# Shaping a nanobody against an Actinomyces response regulator

The target is a response regulator transcription factor from Actinomyces, possibly a single domain of it. Its site combines a helical surface with an extended N-terminal segment.

Target sequence: MTLAPRSVSAPWRRPGRPRPGSARRELDVIAAAAEGLTTEEIATRLYISTSTVKTHLHSAQDRVGARNRVHLAVLAERAGLLG

Starting nanobody: QVQLVETGGGLVQPGGSLRLSCTASGFTFSDNSMNWVRQAPGKGLEWLSGISGGGGRTYYADSVKGRFTISRDNAKNTLYLQMNSLQPDDTAVYFCAKGALFFDYDGGPILGEAYWGQGTQVTVSS

This is the structural model for those sequences.
Amino acid sequence: MTLAPRSVSAPWRRPGRPRPGSARRELDVIAAAAEGLTTEEIATRLYISTSTVKTHLHSAQDRVGARNRVHLAVLAERAGLLG
Amino acid sequence: QVQLVETGGGLVQPGGSLRLSCTASGFTFSDNSMNWVRQAPGKGLEWLSGISGGGGRTYYADSVKGRFTISRDNAKNTLYLQMNSLQPDDTAVYFCAKGALFFDYDGGPILGEAYWGQGTQVTVSS
């Protein structure tokens, strides 16, 4: 039996749900950056240092191959992370 | 349209090795991160490994780190997975996937706008 190639345009994810206050800060930082907040505003909102915000953004950008913060936000939106 | 075709699966004995290939078309391969995922019988999808578009950054799930090696040849639009020290628990259908790798609040992997092929069967049995 030959199966046709599959293409999925929607995010695929492992089951699980976000938990306020217990989730990894990287995802919170990405979401806030996608809203247009500056590094300082994100740090204030999440009660973390600006150094920590930058570390999270750089780590995420490196991992997904985002060219910059704007591109990271687009990729995260398409992944369904920002809804 | 995005097409991904996985090849190289087969039957191997425990401790054996296989190299999987995935040929890609319908998008600019070198601009896109690529991933390997697998699905064991009766189980959900498990993310295994990811690689940046240029190939300079690689990522592995703890379950395969040290045994599996992801690589790509952008001139041939081909993604590879070298699998060593295979065990029966590695038996699954293996898919290559186009998608950006994120982690959710619990640290689980998420592939945004994932596309994958039909998969290739790997069976590890004595």
């Amino acid at each position: 039996m030959t199966l046709a190639p599959r293409s999925v345009s929607a995010p695929w994810r492992r089951p699980g749900r976000p938990r306020p206050g217990s989730a990894r800060r990287e995802l919170d930082v990405i979401a806030a950056a996608a809203e247009g907040l500056t590094t300082e505003e994100i740090a204030t909102r999440l009660y973390i240092s600006t150094s920590t915000v930058k570390t999270h953004l750089h780590s995420a950008q490196d991992r997904v191959g985002a060219r910059n913060r704007v591109h990271l936000a687009v990729l995260a939106e398409r992944a369904g992370l920002l809804g | 349209q995005v097409q991904l075709v996985e090849t190289g699966g087969g039957l191997v004995q425990p401790g054996g090795s296989l190299r999987l290939s995935c040929t890609a078309s319908g998008f600019t391969f070198s601009d896109n991160s690529m991933n390997w995922v697998r699905q064991a019988p009766g189980k959900g999808l498990e993310w295994l490994s990811g690689i940046s578009g240029g190939g300079g950054r690689t990522y592995y799930a703890d379950s395969v780190k040290g045994r599996f090696t992801i690589s790509r040849d952008n001139a041939k639009n081909t993604l590879y997975l070298q699998m060593n020290s295979l065990q029966p628990d590695d038996t699954a259908v293996y898919f290559c996937a186009k998608g950006a790798l994120f982690f959710d609040y619990d640290g689980g992997p998420i592939l945004g706008e994932a596309y994958w092929g039909q998969g290739t069967q790997v069976t590890v049995s004595s």

Numbering is sequential along each chain, not by an antibody scheme. The target's helices offer a hydrophobic patch around V64, L72 and L75, plus charged D28, D62, R63 and R78. Its N-terminal segment contributes R6, V8 and W12.

All structures and binding outcomes here are computed, not measured.

## Variant 1: L101I

How would you characterise binding after L101I, in CDR3?

Result: Impaired, in the prediction. L101 lies against target R63 and hydrogen-bonds to it through the backbone. With isoleucine, no reliable binding arrangement emerges, so hydrophobicity and size alone seem insufficient. The starting design stays.

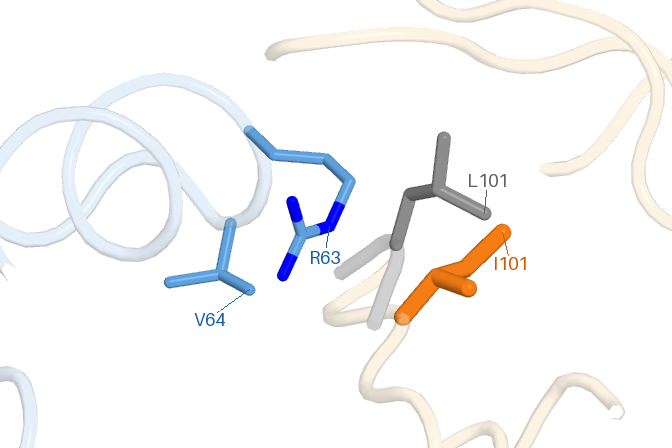
L101I beside target R63 and V64, with the old side chain gray, the new one orange and target residues blue. Here and below, any dashes link polar atoms that lie close in one sampled model; a bond that most other predictions lack is treated as absent in the text.

## Variant 2: G55T

Which way does G55T, in CDR2, shift affinity?

Result: Upward; predicted affinity rises. Glycine has no stable contact, whereas threonine rests against target D62 and hydrogen-bonds to it through both backbone and side chain. Binder S52 also gains a hydrogen bond to that aspartate.

These donors suit a carboxylate and apparently outweigh losing binder R57's salt bridge to it and binder S33's bond to the target V64 backbone. G55T is carried forward.

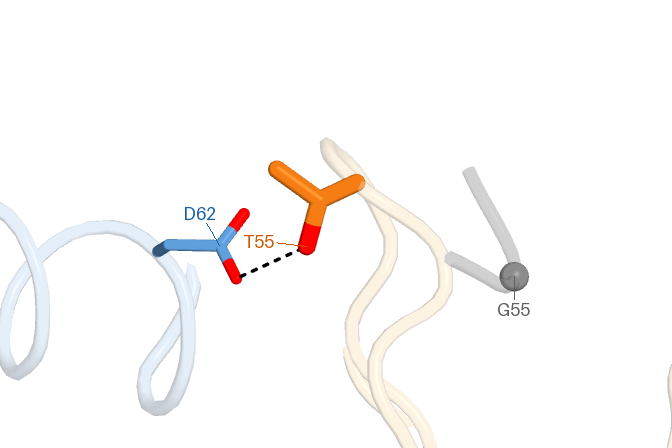
G55T beside target D62, with the old binder laid onto the new pose.

## Variant 3: F103T

What's the verdict on F103T, in CDR3?

Result: Unfavorable, with much weaker binding predicted. F103 presses against target R63, and the threonine variant cannot be placed with confidence. A small polar group probably cannot replace the broad face a ring offers arginine.

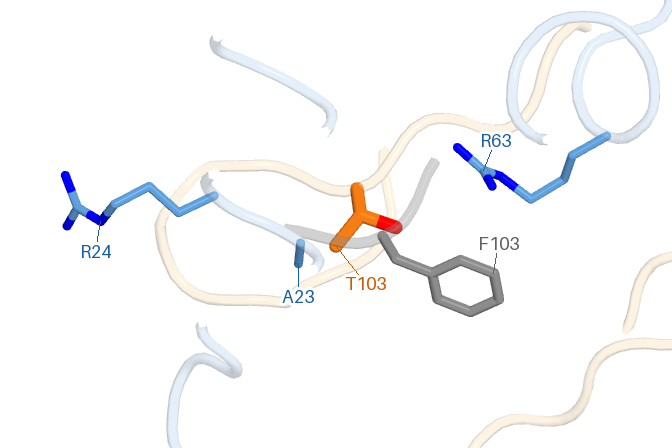
F103T with target A23, R24 and R63.

## Variant 4: L111G

Is L111G, in CDR3, bad news for binding?

Result: Yes, modelled binding weakens. L111 shares a backbone hydrogen bond with target W12, while glycine only grazes target W12 and A79. The binder shifts, gaining a salt bridge from its D104 to target R19 but losing contacts that include its L101 bond to target R63. Added flexibility may unsettle the loop.

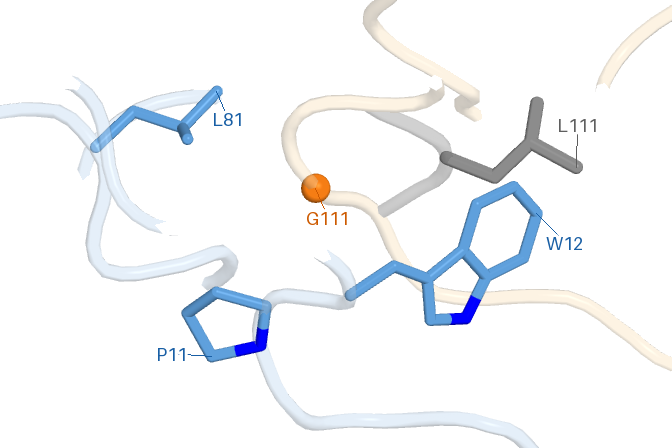
L111G with target P11, W12 and L81.

## Variant 5: L111I

Is L111I favorable or unfavorable?

Result: Unfavorable, as computed. Isoleucine leans on target W12 but lacks leucine's backbone bond, and binder E113 loses its salt bridge to target R78. The new packing may not repay those polar losses.

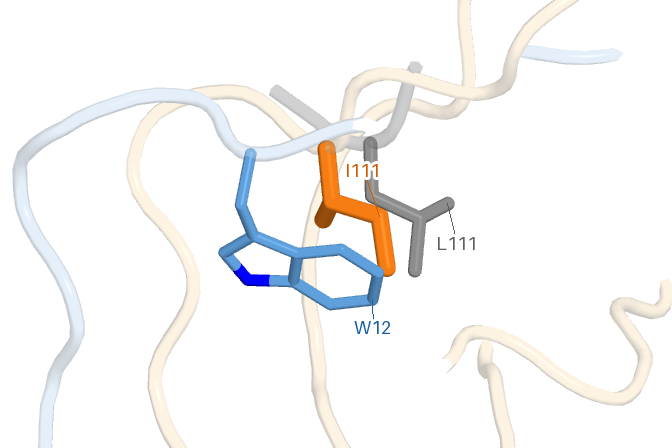
L111I beside target W12.

## Variant 6: L101G

Gain, loss or no change from L101G?

Result: A large predicted loss. Glycine removes the side chain that meets target R63, and no dependable complex is found. A backbone still capable of hydrogen bonding appears not to be enough.

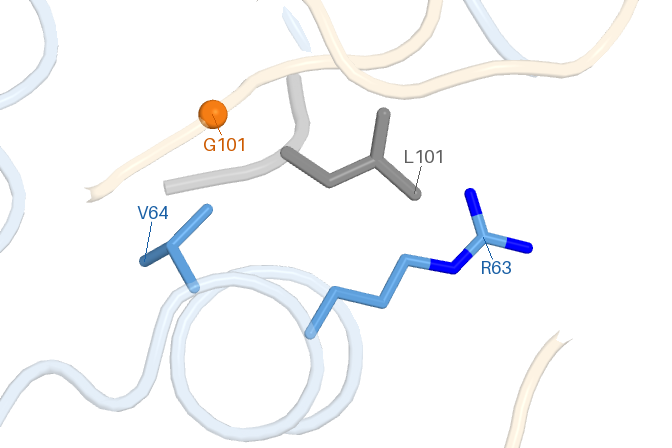
L101G with target R63 and V64.

## Variant 7: L101Y

How does binding fare with L101Y?

Result: Severely impaired, by prediction. With tyrosine replacing the leucine against target R63, the binder's placement becomes uncertain. Smaller, larger and differently branched residues all do worse, suggesting that leucine's particular shape matters.

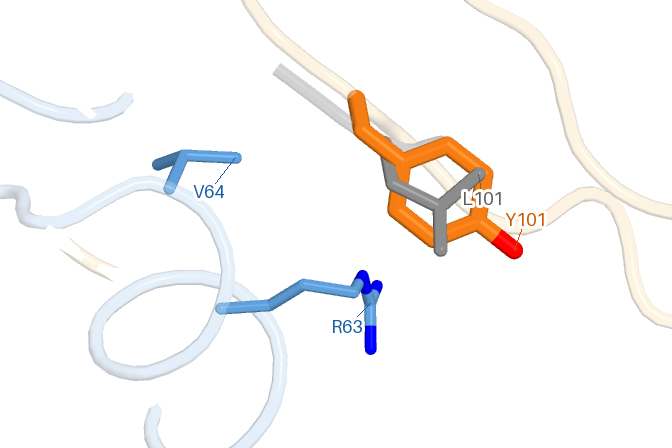
L101Y with target R63 and V64.

## Variant 8: F102W

In which direction does F102W, in CDR3, move affinity?

Result: Downward; predicted affinity drops sharply. F102 nestles among target I30, V64, L72, L75, A76, A79 and L81. Tryptophan yields no trustworthy pose, plausibly because its larger ring system overfills this hydrophobic pocket.

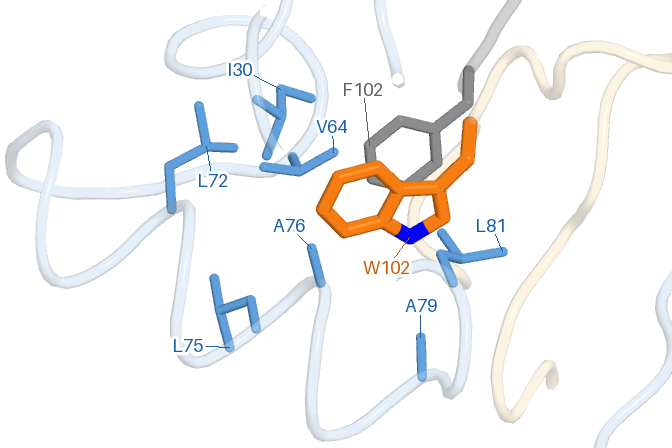
F102W among target I30, V64, L72, L75, A76, A79 and L81.

## Variant 9: G112A

What's the verdict on G112A, in CDR3?

Result: Favorable, with much stronger binding expected. Both residues merely brush target A79. Binder D104 gains packing against target L81, while binder F102 and E113 lose theirs against target A79 and R78, respectively.

These contacts do not explain so large a gain, though alanine may steady the loop. G112A joins G55T in the best design so far.

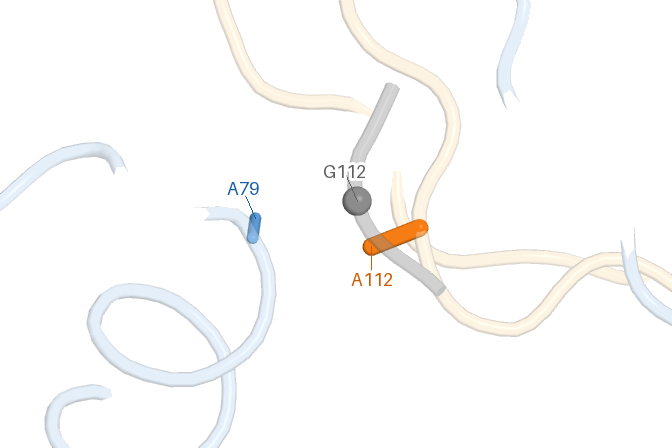
G112A beside target A79.

## Variant 10: G54Y

Does G54Y, in CDR2, spell trouble for binding?

Result: No, it is predicted to be neither good nor bad. Tyrosine, like glycine, hardly reaches target D62. Elsewhere, binder P109 meets target W12 while binder D104 leaves target L81. The edit is not kept.

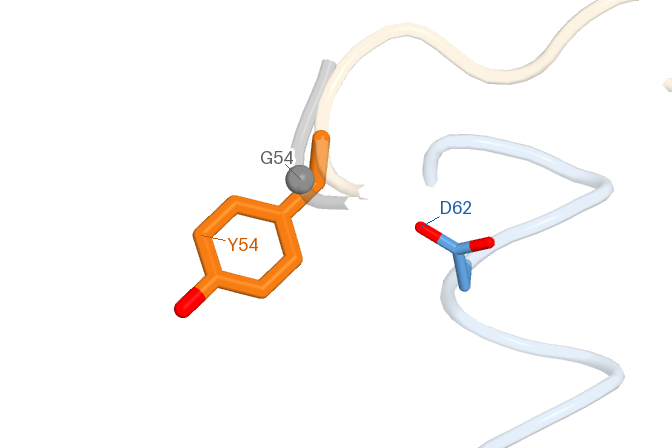
G54Y beside target D62.

## Variant 11: L101P

Does L101P help or hurt?

Result: It hurts predicted binding greatly. Leucine's packing and backbone bond with target R63 give way to an uncertain pose. Proline lacks both leucine's shape and a backbone NH, and either could matter.

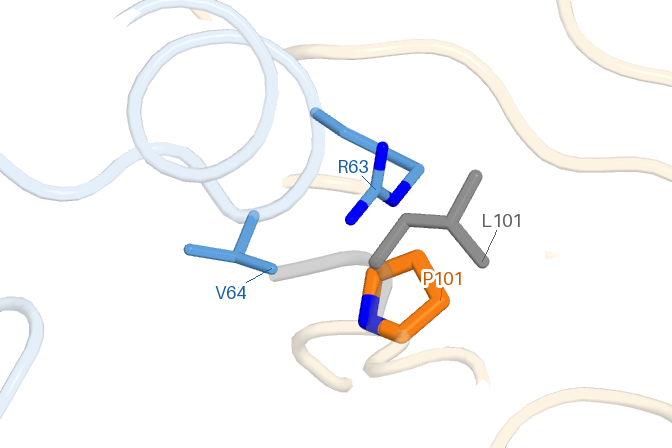
L101P with target R63 and V64.

## Variant 12: Y115F

Gain, loss or no change from Y115F, in CDR3?

Result: No real change is expected. Tyrosine sits against target P5, and phenylalanine against target P5, R6 and S7. The hydroxyl seems dispensable, but the wider contact brings no clear benefit, so Y115 stays.

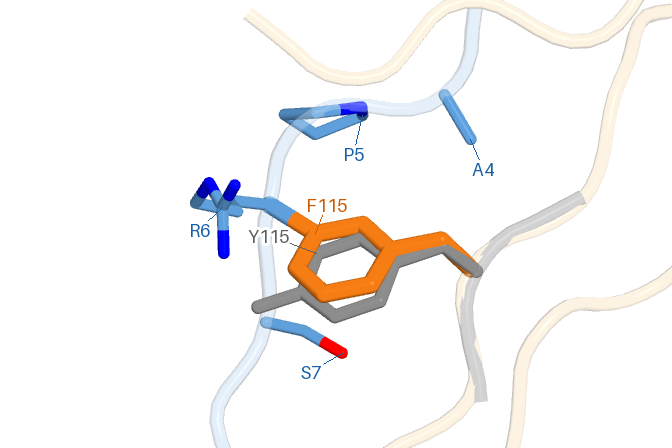
Y115F with target A4, P5, R6 and S7, the old binder laid onto the new pose.

## Variant 13: S52Y

How would you describe binding after S52Y, in CDR2?

Result: Greatly impaired, as modelled. Tyrosine contacts target D62 and R63 but gives up serine's hydrogen bond to the aspartate. Binder T55 loses its backbone bond there too, suggesting that the ring disrupts a compact polar network.

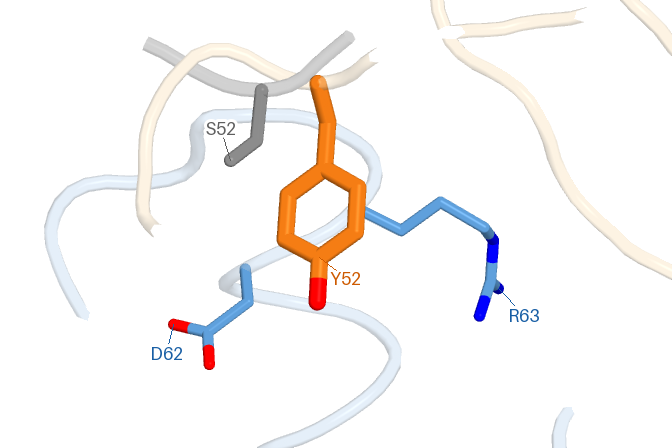
S52Y with target D62 and R63.

## Variant 14: Y105L

Which way does Y105L, in CDR3, push affinity?

Result: Steeply downward, in the prediction. Leucine preserves tyrosine's packing against target R24 and L27, but its side chain cannot hydrogen-bond to target D28. That bond probably matters, although binder D104 also loses contact with target L81.

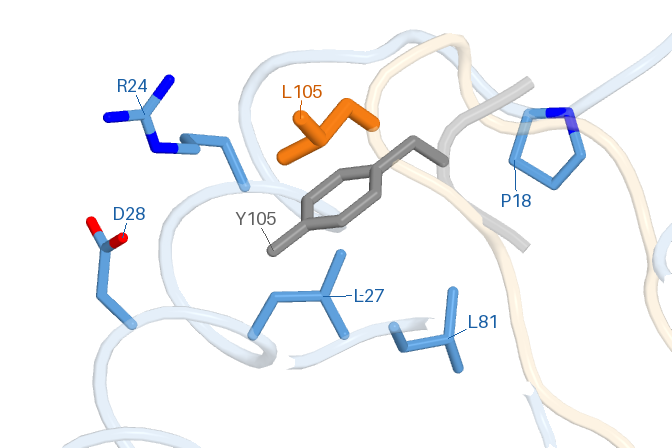
Y105L with target P18, R24, L27, D28 and L81.

## Variant 15: R57Q

What's the verdict on R57Q, in CDR2?

Result: Indifferent, with similar computed binding. In the best design so far, R57 only skims target S59 and D62, and glutamine skims just the latter. The charge seems to add little here, and the edit is set aside.

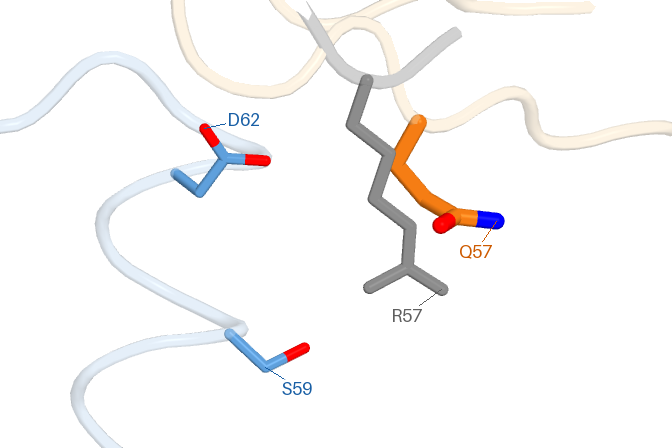
R57Q with target S59 and D62.

## Variant 16: G108N

Is G108N, in CDR3, bad news?

Result: No, it's good news for predicted binding. Neither residue holds a lasting target contact. Binder E113 settles against target L75 while binder D104 leaves target L81. The contacts give no clear explanation, so the effect may be indirect. G108N is carried forward.

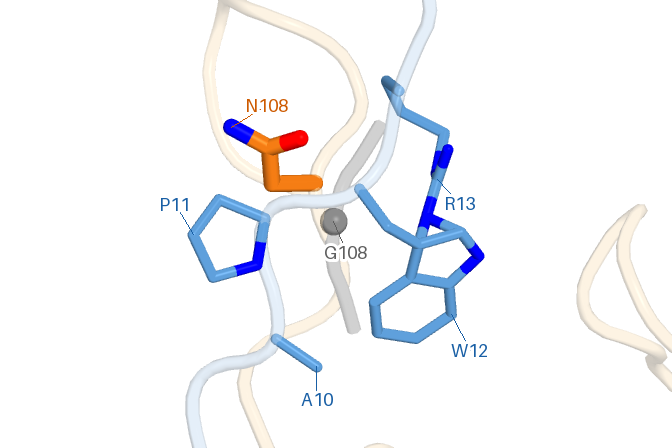
G108N with target A10, P11, W12 and R13.

## Variant 17: N108D

Is N108D favorable or unfavorable?

Result: Neither; it looks neutral in the model. Unlike asparagine, aspartate forms a salt bridge with target R13. Binder F102 regains target A79, but binder W47 loses target W12. These changes may offset one another, and N108 stays.

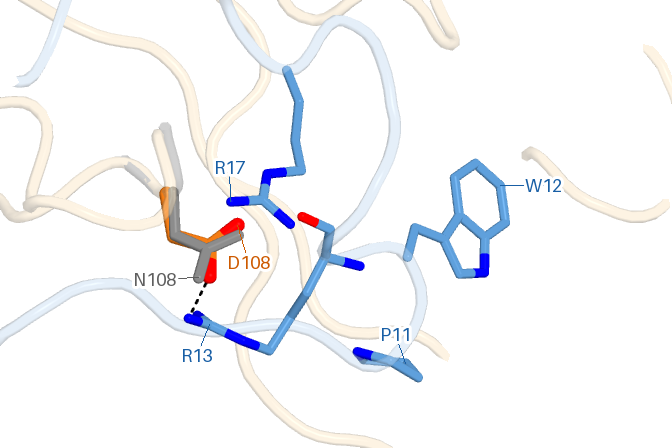
N108D with target P11, W12, R13 and R17.

## Variant 18: G54Y alongside N108

Gain, loss or no change from G54Y, now that the binder carries N108?

Result: No appreciable predicted change. Where glycine scarcely meets target D62, tyrosine now lies against target D62 and G65. Binder Q118 reaches target T2, but binder Y115 loses target L3 and P5, perhaps cancelling any benefit. G54 stays.

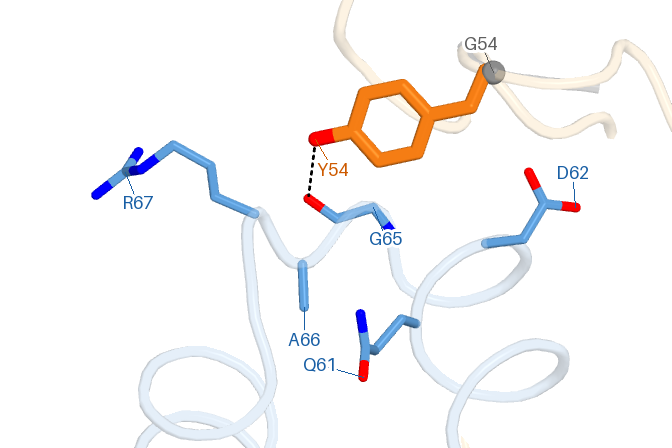
G54Y with target Q61, D62, G65, A66 and R67.

## Variant 19: L111V

How does binding fare with L111V?

Result: Essentially unchanged, by prediction. L111 now pairs its backbone with that of target V8 and also packs against it. Valine keeps the hydrogen bond while losing packing here and elsewhere, and is not adopted. Glycine and isoleucine both lose a backbone bond, so pairing may matter most, though their design background differs.

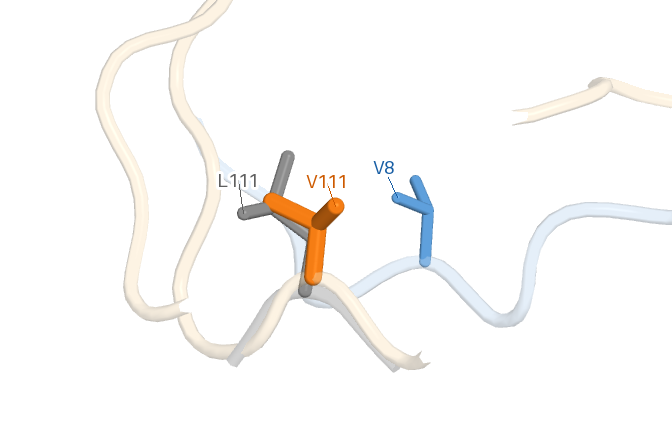
L111V beside target V8.

## The best design overall

The best design carries G55T, G108N and G112A. It has a confidently modelled interface and is predicted to bind far better than the start.

Its sequence: QVQLVETGGGLVQPGGSLRLSCTASGFTFSDNSMNWVRQAPGKGLEWLSGISGGTGRTYYADSVKGRFTISRDNAKNTLYLQMNSLQPDDTAVYFCAKGALFFDYDGNPILAEAYWGQGTQVTVSS

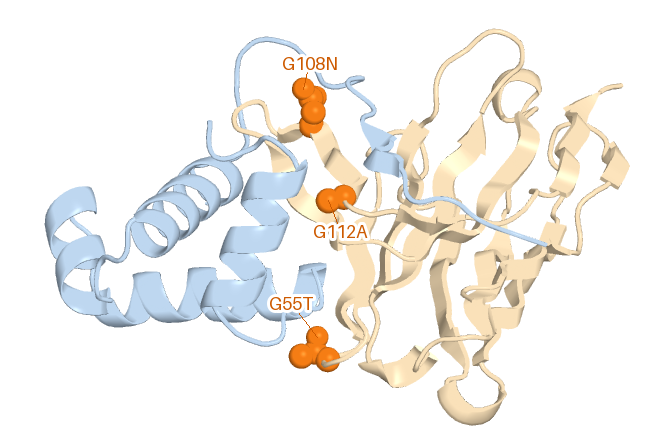
The whole complex, with the target pale blue, the binder pale orange and side chains that differ from the start as orange spheres.

## What this target wants

The predictions favor a closely fitted CDR3 on the helices. Binder F102 fills the hydrophobic pocket, binder L101 and F103 lie against target R63, and binder Y105 supplies a ring for packing and a hydroxyl for target D28. In CDR2, they favor small hydroxyl-bearing residues, S52 and T55, around target D62.

Along the N-terminal segment, the favored design pairs backbones, binder L111 with target V8 and binder A114 with target R6. Alanine is preferred to glycine at binder position 112, where it ends up against target A79, next to binder E113's salt bridge with target R78. Asparagine or aspartate suits binder position 108, and positions 54, 57 and 115 tolerate the edits tried.

The predictions argue against replacing binder L101, enlarging residue 52 or 102, removing the ring at 103 or 105, or disturbing backbone pairing at 111. An added contact is no guarantee of stronger predicted binding, so weigh it against what the rest of the interface gives up.